# A minibinder against a Paraburkholderia Nudix hydrolase domain protein

A phenylalanine on an accessible strand marks the middle of this binding site. The target is a Nudix hydrolase domain-containing protein from Paraburkholderia, and the binder is a 64-residue miniprotein. All structures and binding outcomes here are computed predictions, and none was measured in an assay.

Target sequence: MAMKHRATVICHEAGHVLLVARTLSRWALPGGRVKPGETLRDAALRELREETSLQAMNVTYLFQFGGIRTRHYVFVATLPGDAIPKPANEIERCGWFPVSRIASLPASVSTRGIVQLMGHAMGALKRPHEGMRAARRRLRKQNAGTLGAYEHAPTRKRGHAAKRGKRTLR

Starting binder: MTAEEIWEELKEYLAKYKDARWRKISENINILVLPLEDGFFVYLPEGPPTDEDLEKVYEEAKKE

The predicted pose of the binder on its target:
Amino acid sequence: MAMKHRATVICHEAGHVLLVARTLSRWALPGGRVKPGETLRDAALRELREETSLQAMNVTYLFQFGGIRTRHYVFVATLPGDAIPKPANEIERCGWFPVSRIASLPASVSTRGIVQLMGHAMGALKRPHEGMRAARRRLRKQNAGTLGAYEHAPTRKRGHAAKRGKRTLR
Amino acid sequence: MTAEEIWEELKEYLAKYKDARWRKISENINILVLPLEDGFFVYLPEGPPTDEDLEKVYEEAKKE
């Protein structure tokens, strides 16, 4: 039996997690397979950078999650305070989603399971703080820059559509 | 939130819900089976994980 070993990364802020999607694909946590000669930690750092343009200050291993054919080695990333994700390489879209929204997103099965499990843990810690409004506003602004073409938004009629940054015209 | 805070909260959360079933697979490895939406399992180490522990687990898993 060929077991797939994947480094999988949680980026979390203000009750939101960062997700990525390839063209016409379900949402997933950033991550991928380990390359020859690469540690799982290095794979986590590399995949996050390659998929979202983020350079984490550190990633820390938490647990394994999976089933019969795939084992996720789940890490949490520590990001710089001014980090702004941008989809890169084969990733068409990325954005921040409230953990509570994962059940309604078209997400991969493992992503839904991991995020729901983390939602229980974060729920035990998550008492709403007044500062969270500002953080959530920042994440919405970042989403507008990375999800505008996916979610919705009238675009300027002079906008040049690129495949990865495509905008909807009015 | 730090990885250690997440790990402690996850451990504390799982301890409250005795429906989780621990299964001993080998002398040093336990699996916690949770009734998640699609029946996936979670493997949570007995203590806070270290990079050395991770590398040992990964190298052993590759032999399978």
């Amino acid at each position: 039996m060929a077991m797939k070993h994947r480094a999988t990364v949680i980026c979390h802020e203000a009750g939101h997690v960062l997700l990525v999607a390839r063209t016409l694909s379900r949402w997933a946590l950033p991550g991928g397979r380990v390359k020859p000669g690469e540690t799982l930690r290095d794979a986590a750092l590399r995949e996050l950078r390659e998929e979202t343009s983020l350079q984490a200050m550190n990633v820390t291993y938490l647990f394994q999650f999976g089933g019969i054919r795939t084992r996720h080695y789940v890490f949490v990333a520590t990001l710089p305070g001014d980090a702004i994700p941008k989809p890169a390489n084969e990733i068409e879209r990325c954005g921040w989603f409230p953990v509570s929204r994962i059940a309604s997103l078209p997400a991969s099965v493992s992503t839904r399971g991991i995020v729901q499990l983390m939602g229980h843990a974060m729920g035990a810690l998550k008492r709403p703080h007044e500062g969270m409004r500002a953080a959530r506003r920042r994440l919405r602004k970042q989403n507008a820059g990375t999800l505008g073409a996916y979610e919705h938004a009238p675009t300027r009629k002079r906008g040049h559509a690129a495949k990865r940054g495509k905008r909807t015209l009015r | 939130m730090t990885a250690e805070e997440i790990w402690e909260e996850l451990k504390e959360y799982l301890a409250k819900y005795k429906d989780a079933r621990w299964r001993k697979i080998s002398e040093n490895i336990n699996i916690l089976v949770l009734p998640l939406e699609d029946g996936f399992f979670v493997y949570l180490p007995e203590g806070p994980p270290t990079d050395e522990d991770l590398e040992k687990v990964y190298e052993e898993a590759k032999k399978e």

That phenylalanine, target Phe65, meets binder Leu36, Phe40 and Val42. The binder's third strand pairs with the backbone of target Gln64 and Gly66, with a binder helix on either side. Each mutant is made from the best design so far, called the template, and compared with it.

Mutant 1. Glu9, in the binder's first helix against target Leu125, changes to Lys. The predicted bond with the target is weaker than the template's. No reliable complex emerges, so contacts cannot explain the cost of reversing this charge.

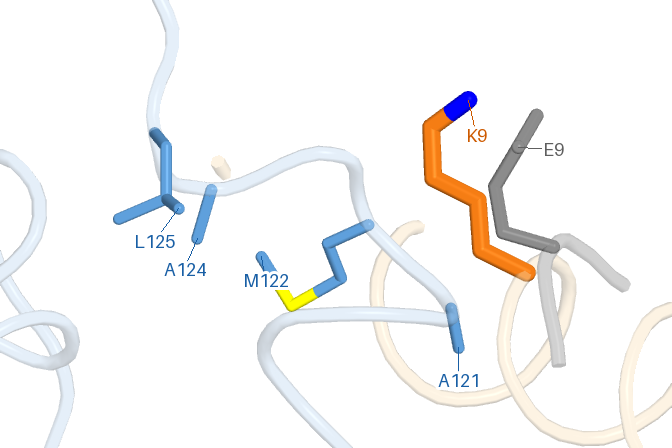
Glu9 to Lys near target Ala121, Met122, Ala124 and Leu125, with the old side chain gray, the new one orange and target residues blue. Dashes in these pictures mark polar contacts in a single prediction; only those that persist from model to model count as bonds in the text.

Mutant 2. The binder changes are Ala3 to Asn, Asp38 to Trp, Glu55 to His and Ala61 to Tyr. Ala3 rests on target Thr60 and Glu55 on target Thr39; Ala61 grazes target His5, Arg71 and Tyr73, and Asp38 has no lasting partner. The computed effect on binding is a decrease. The binder's placement becomes uncertain, and no single change can be blamed.

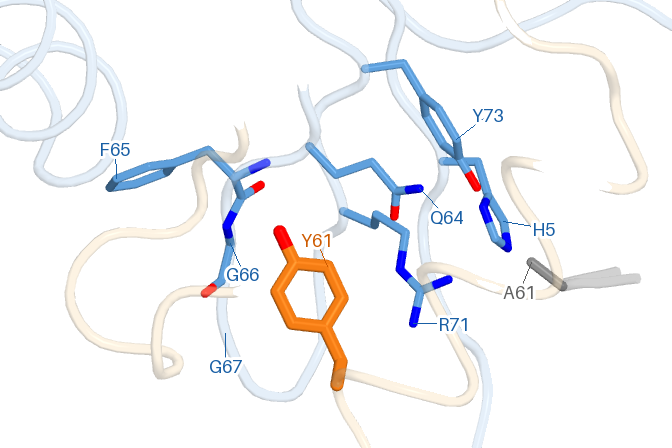
Ala61 to Tyr, overlaid on the earlier pose near target His5, Arg71 and Tyr73.

Mutant 3. Leu44, a third-strand residue brushing target Leu62 and Phe63, changes to Val. The predicted strength of binding shrinks. There is no dependable pose to inspect, but a side chain branched close to the backbone may fit poorly here.

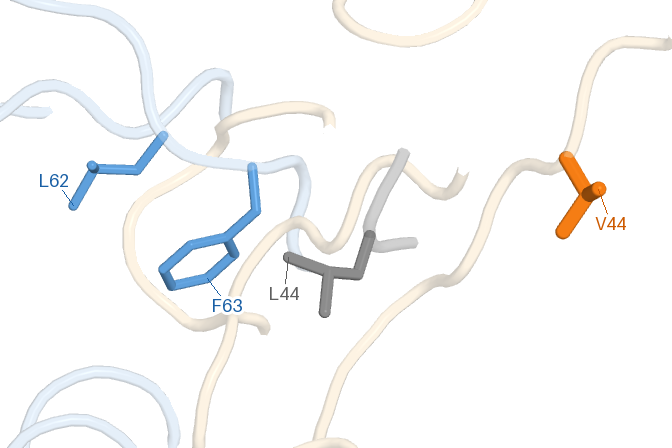
Leu44 to Val, overlaid on the earlier pose beside target Leu62 and Phe63.

Mutant 4. Binder Phe41 changes to Leu, Tyr43 to Val, Pro45 to Met and Glu64 to Trp. The first two pair with target Gly66 and Gln64, while the others lightly touch target Leu62 and Arg71, respectively. The modelled association is weaker than the template's, with no well-defined pose. Disturbed strand pairing is one possible cause.

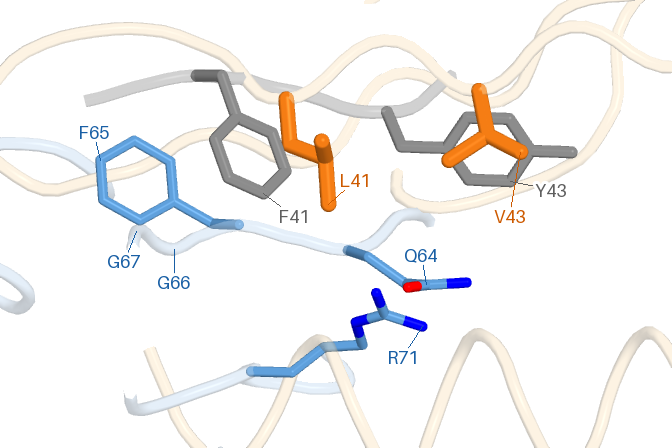
Phe41 to Leu and Tyr43 to Val, overlaid on the earlier pose along target Gln64 through Gly67 and Arg71.

Mutant 5. Lys18, in a binder loop without stable target contact, changes to Pro. The prediction is a large increase in binding, and this mutant becomes the template. Pro18 also lacks a partner, but binder Tyr43 now packs against and hydrogen-bonds to target Arg71, and binder Ala61 meets target Tyr73. Proline restricts the backbone, so it may act indirectly by stiffening the loop.

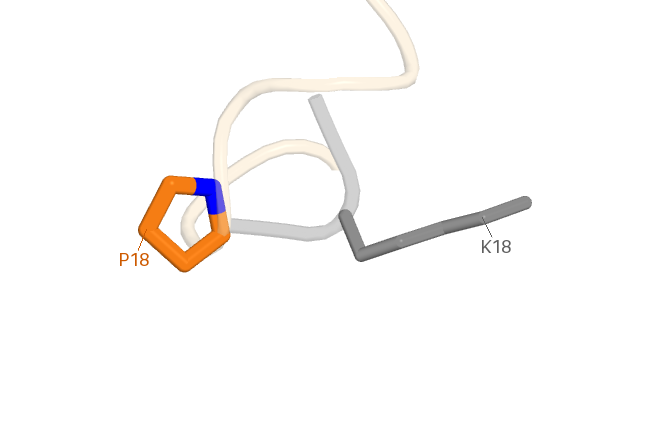
Lys18 to Pro, with the old binder overlaid on the new pose and no target residue near enough to draw.

Mutant 6. Binder Tyr43, which contacts target Gln64 and Arg71, changes to Lys, and binder Val57, which grazes target Tyr61 and Gln64, to Ile. Predicted binding strength grows, and both changes are kept. Lys43 preserves the backbone bond to target Gln64, although its charge lies near the like charge of Arg71. Binder Phe41 gains packing against target Gln64, Gly66 and Arg71, which may outweigh that repulsion; neither change can be credited alone.

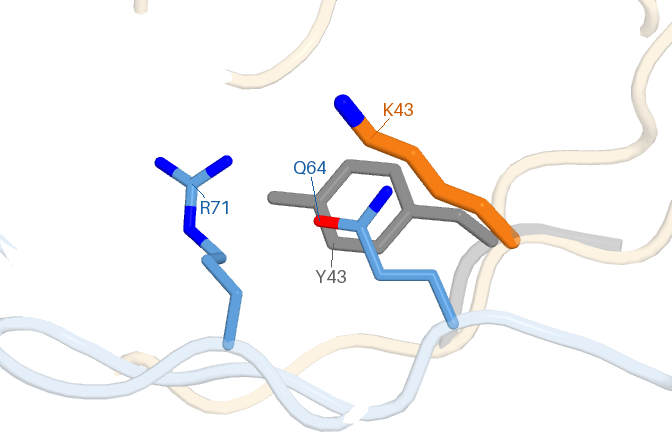
Tyr43 to Lys beside target Gln64 and Arg71.

Mutant 7. Lys56, in the binder's second helix with no regular target partner, changes to Glu. The computed bond is far weaker than the template's. Glu56 has no partner either, so contacts leave the loss unexplained.

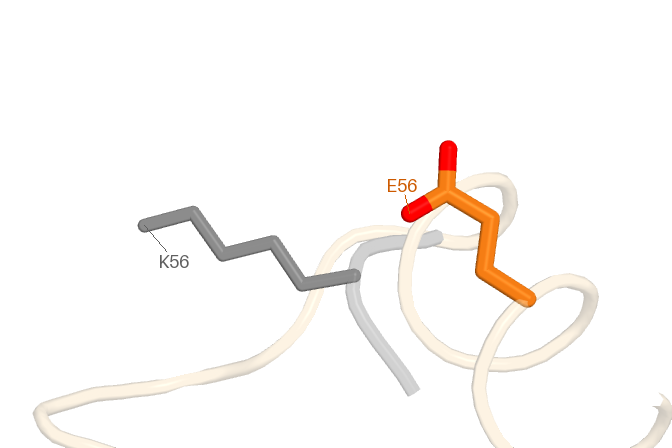
Lys56 to Glu, with the old binder overlaid on the new pose and no target residue within drawing range.

Mutant 8. Binder Trp7 changes to Tyr, Glu9 to Lys, Ile25 to Val and Lys56 to Glu. Trp7 lies on target Thr60, Tyr61 and Leu62, and Glu9 on target Ala121, Ala124 and Leu125; the other two make no lasting contact. Predicted binding shows an increase, and all four changes enter the template. Tyr7 packs against target Tyr61 and Leu62 and hydrogen-bonds to their backbone, while binder Lys9 and Leu10 meet target Met122. The new hydrogen bonds are a plausible but unisolated cause. Lys9 and Glu56 each lost when tried alone, so their effects appear to be offset or altered in this combination.

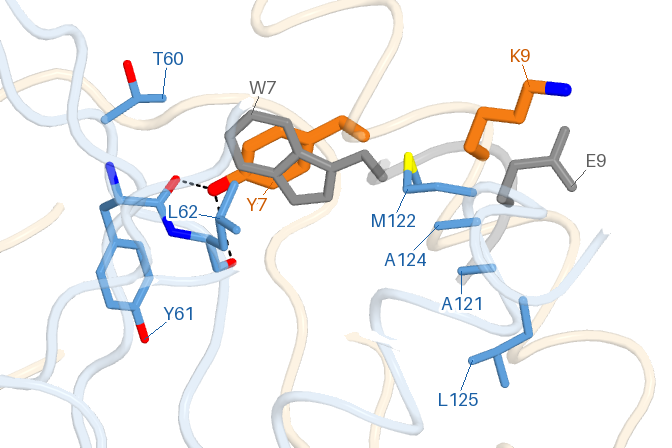
Trp7 to Tyr and Glu9 to Lys near target Tyr61, Leu62, Met122 and Leu125.

Mutant 9. Binder Tyr17 changes to Phe, Asn30 to Pro, Phe40 to Gly and Lys43 to Tyr. Only the last two steadily engage the target, Phe40 at its Phe65, Gly67 and Val109, and Lys43 at its Gln64, near Arg71. Modelled binding strength shrinks. Tyr43 keeps the strand pairing, but Gly40 only skims target Gly66 and Gly67, suggesting that the missing ring contributes.

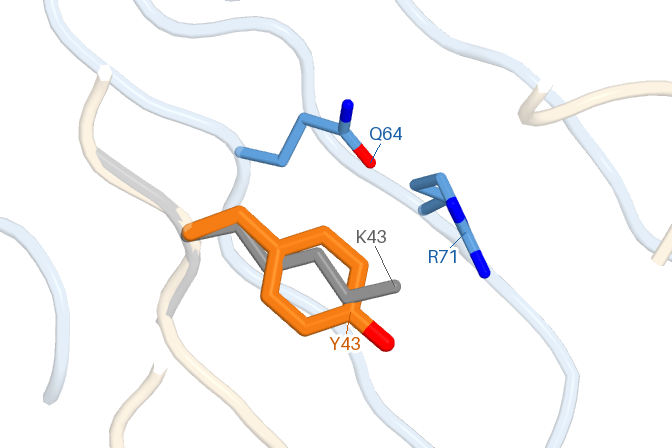
Lys43 to Tyr near target Gln64 and Arg71, with the old binder overlaid on the new pose.

Mutant 10. The binder's terminal Glu64, now salt-bridged to target Arg71, changes to Lys. The predicted bond is far weaker than the template's. Lys64 instead makes a backbone hydrogen bond to target His5, the binder shifts, and its Tyr7 loses its hydrogen bonds. The charge pair probably helps hold the binder in register.

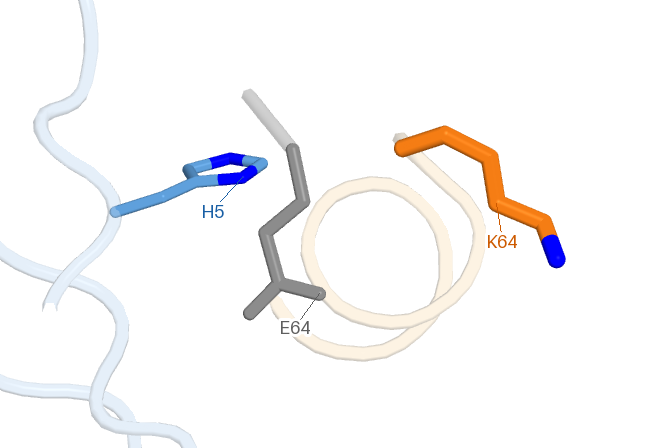
Glu64 to Lys near target His5, with the old binder overlaid on the new pose.

Mutant 11. Leu54, seated in the second helix against target Leu40, Tyr61 and Phe75, changes to Arg. The computed result is a decrease in binding. Arg54 finds no stable contact, and binder Tyr7 loses its hydrogen bonds. This hydrophobic patch likely accommodates a charge poorly.

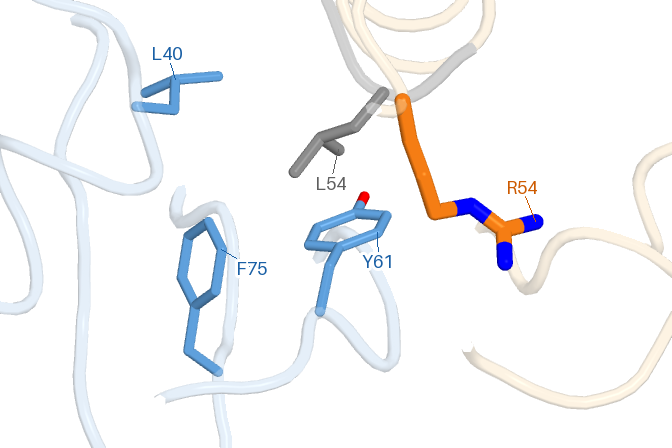
Leu54 to Arg by target Leu40, Tyr61 and Phe75.

Mutant 12. Binder Leu34, with no lasting target contact, changes to Gln, and Asp51, salt-bridged to target Arg41, to Phe. Predicted binding strength shrinks sharply, leaving no trustworthy pose. Removing the charge or making the second strand more polar could be responsible.

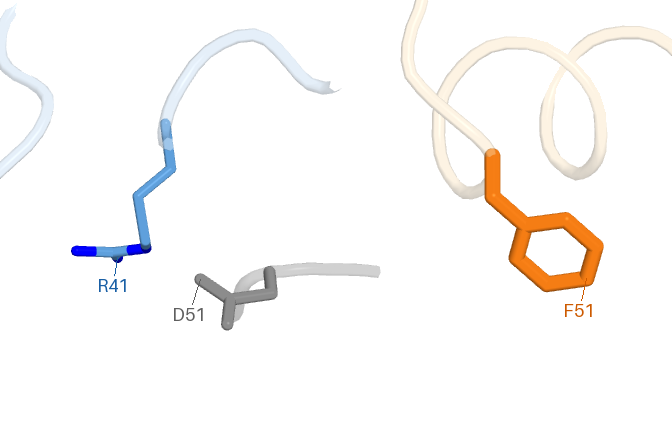
Asp51 to Phe, overlaid on the earlier pose beside target Arg41.

Mutant 13. Binder Tyr17, a loop residue without a target partner, changes to Trp, and Val42, against target Phe63, Phe65 and Leu117, to Met. The modelled bond is weaker than the template's. Trp17 remains unengaged, and Met42 loses contact with target Phe65. Compact valine may suit this strand better, though the two changes are not separated.

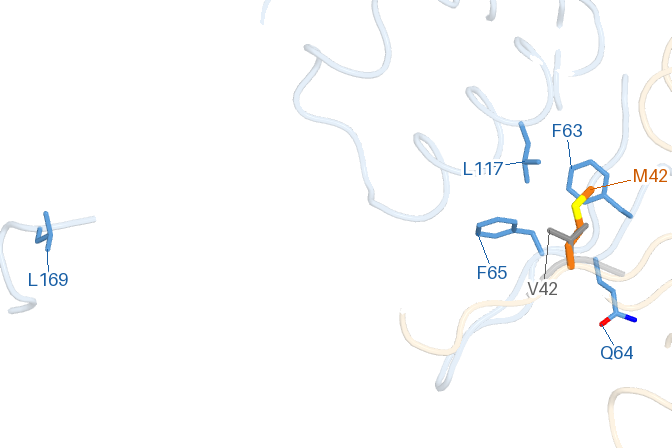
Val42 to Met among target Phe63, Phe65 and Leu117.

Mutant 14. Binder Leu10 changes to Tyr, Leu36 to Phe, Gly39 to Asn and Pro45 to Tyr. Leu10 contacts target Phe63, Met118 and Met122, Leu36 target Phe65, and Pro45 target Tyr61, while Gly39 skims target Gly66 and Gly67. The prediction is a large decrease in binding, with no secure placement. Every replacement is bulkier, so crowding is a reasonable guess.

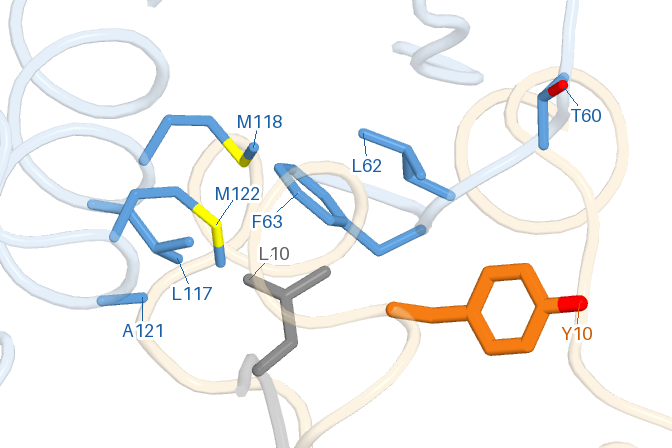
Leu10 to Tyr, overlaid on the earlier pose near target Phe63, Met118 and Met122.

Mutant 15. Asp51, the second-helix partner of target Arg41, changes to Leu. Computed binding strength falls steeply. Leu51 makes no lasting contact, the pose moves, and binder Tyr7 loses its hydrogen bonds. This single change points to the salt bridge as an anchor, consistent with mutant 12.

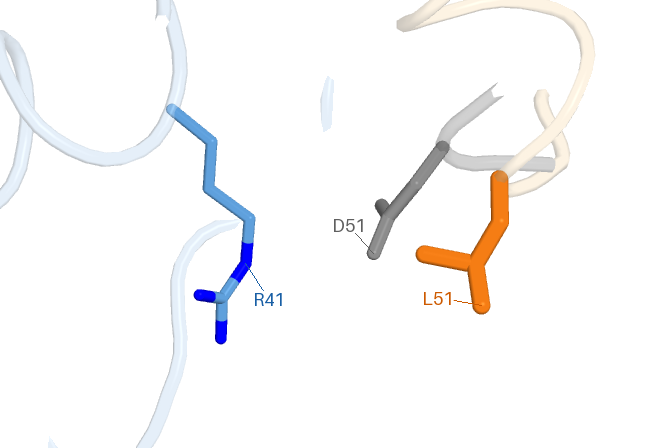
Asp51 to Leu beside target Arg41.

Mutant 16. Binder Leu54 changes to Tyr, Tyr58 to Gln, Ala61 to Arg and Glu64 to Asp. Leu54 covers target Leu40, Tyr61 and Phe75, and Tyr58 target His5, Val34, Leu40 and Tyr73; Ala61 meets target Tyr73, and Glu64 pairs with target Arg71. The predicted association is far weaker than the template's. Tyr54 and Gln58 hydrogen-bond to the target backbone, and Arg61 and Asp64 reach target His5. These contacts apparently cannot repay the loss of the Tyr58 ring, the salt bridge and the Tyr7 hydrogen bonds.

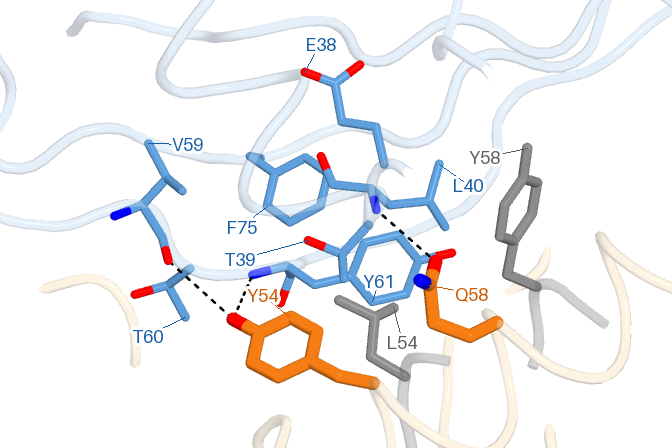
Leu54 to Tyr and Tyr58 to Gln near target Thr39, Leu40, Tyr61 and Phe75.

Mutant 17. Binder Leu44, now resting on target Phe63, changes to Ile. The modelled effect is a large decrease in binding. The pose shifts, Ile44 meets target Phe65 and Gly113, and binder Tyr7 loses its hydrogen bonds. As with valine, branching next to the backbone seems ill suited here.

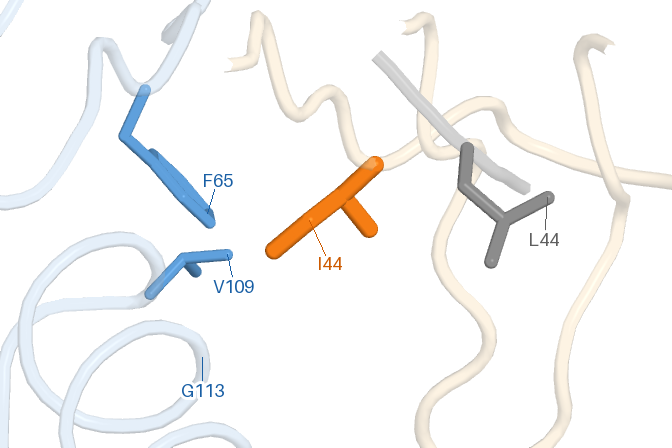
Leu44 to Ile near target Phe65, Val109 and Gly113, with the old binder overlaid on the new pose.

Mutant 18. Binder Glu37 changes to Leu, Lys43 to Tyr, Leu44 to Ile and Ile57 to Thr. Lys43 pairs with target Gln64 and Leu44 touches target Phe63; the others have no regular partner. Predicted binding strength shrinks greatly. Tyr43 hydrogen-bonds to target Arg71 and Ile44 stays on target Phe63, yet binder Tyr7 loses its hydrogen bonds. Ile44 is the likeliest cause, given its effect alone.

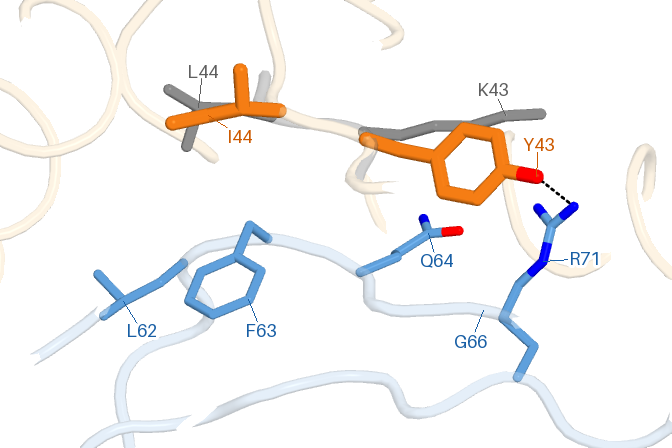
Lys43 to Tyr and Leu44 to Ile near target Phe63, Gln64 and Arg71.

The best design is mutant 8, which carries Tyr7, Lys9, Pro18, Val25, Lys43, Glu56 and Ile57. It is predicted to bind far better than the starting binder, with a confidently modelled interface.

Final binder: MTAEEIYEKLKEYLAKYPDARWRKVSENINILVLPLEDGFFVKLPEGPPTDEDLEEIYEEAKKE

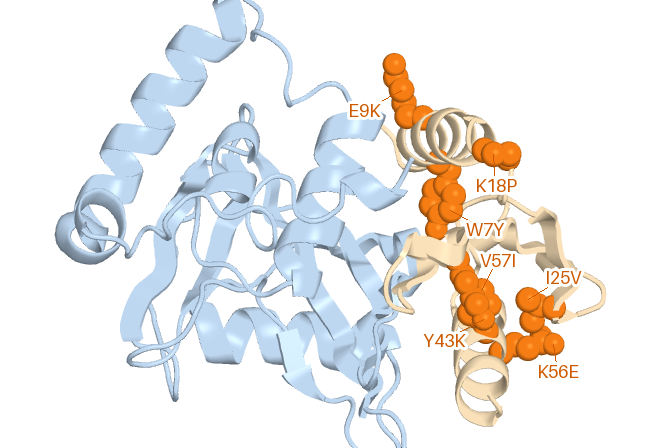
The final complex, with the target pale blue, the binder pale orange and side chains that differ from the start as orange spheres.

The predictions favor a binder strand whose positions 41 and 43 pair with the backbone of target Gly66 and Gln64. Around it they favor hydrophobic cover for target Phe63 and Phe65: a ring at binder position 40, valine at 42 and leucine at 44. In the first helix, the favored design has Tyr7 bonded to the backbone of target Tyr61 and Leu62, and Leu10 against target Met118 and Met122. Proline is favored at loop position 18, despite making no steady contact.

On the other flank, the predictions favor binder Leu54 and Tyr58 around target Leu40, bracketed by acidic Asp51 and Glu64 facing target Arg41 and Arg71. They disfavor removing either acid, placing arginine at 54, putting valine or isoleucine at 44, or enlarging several interface residues at once.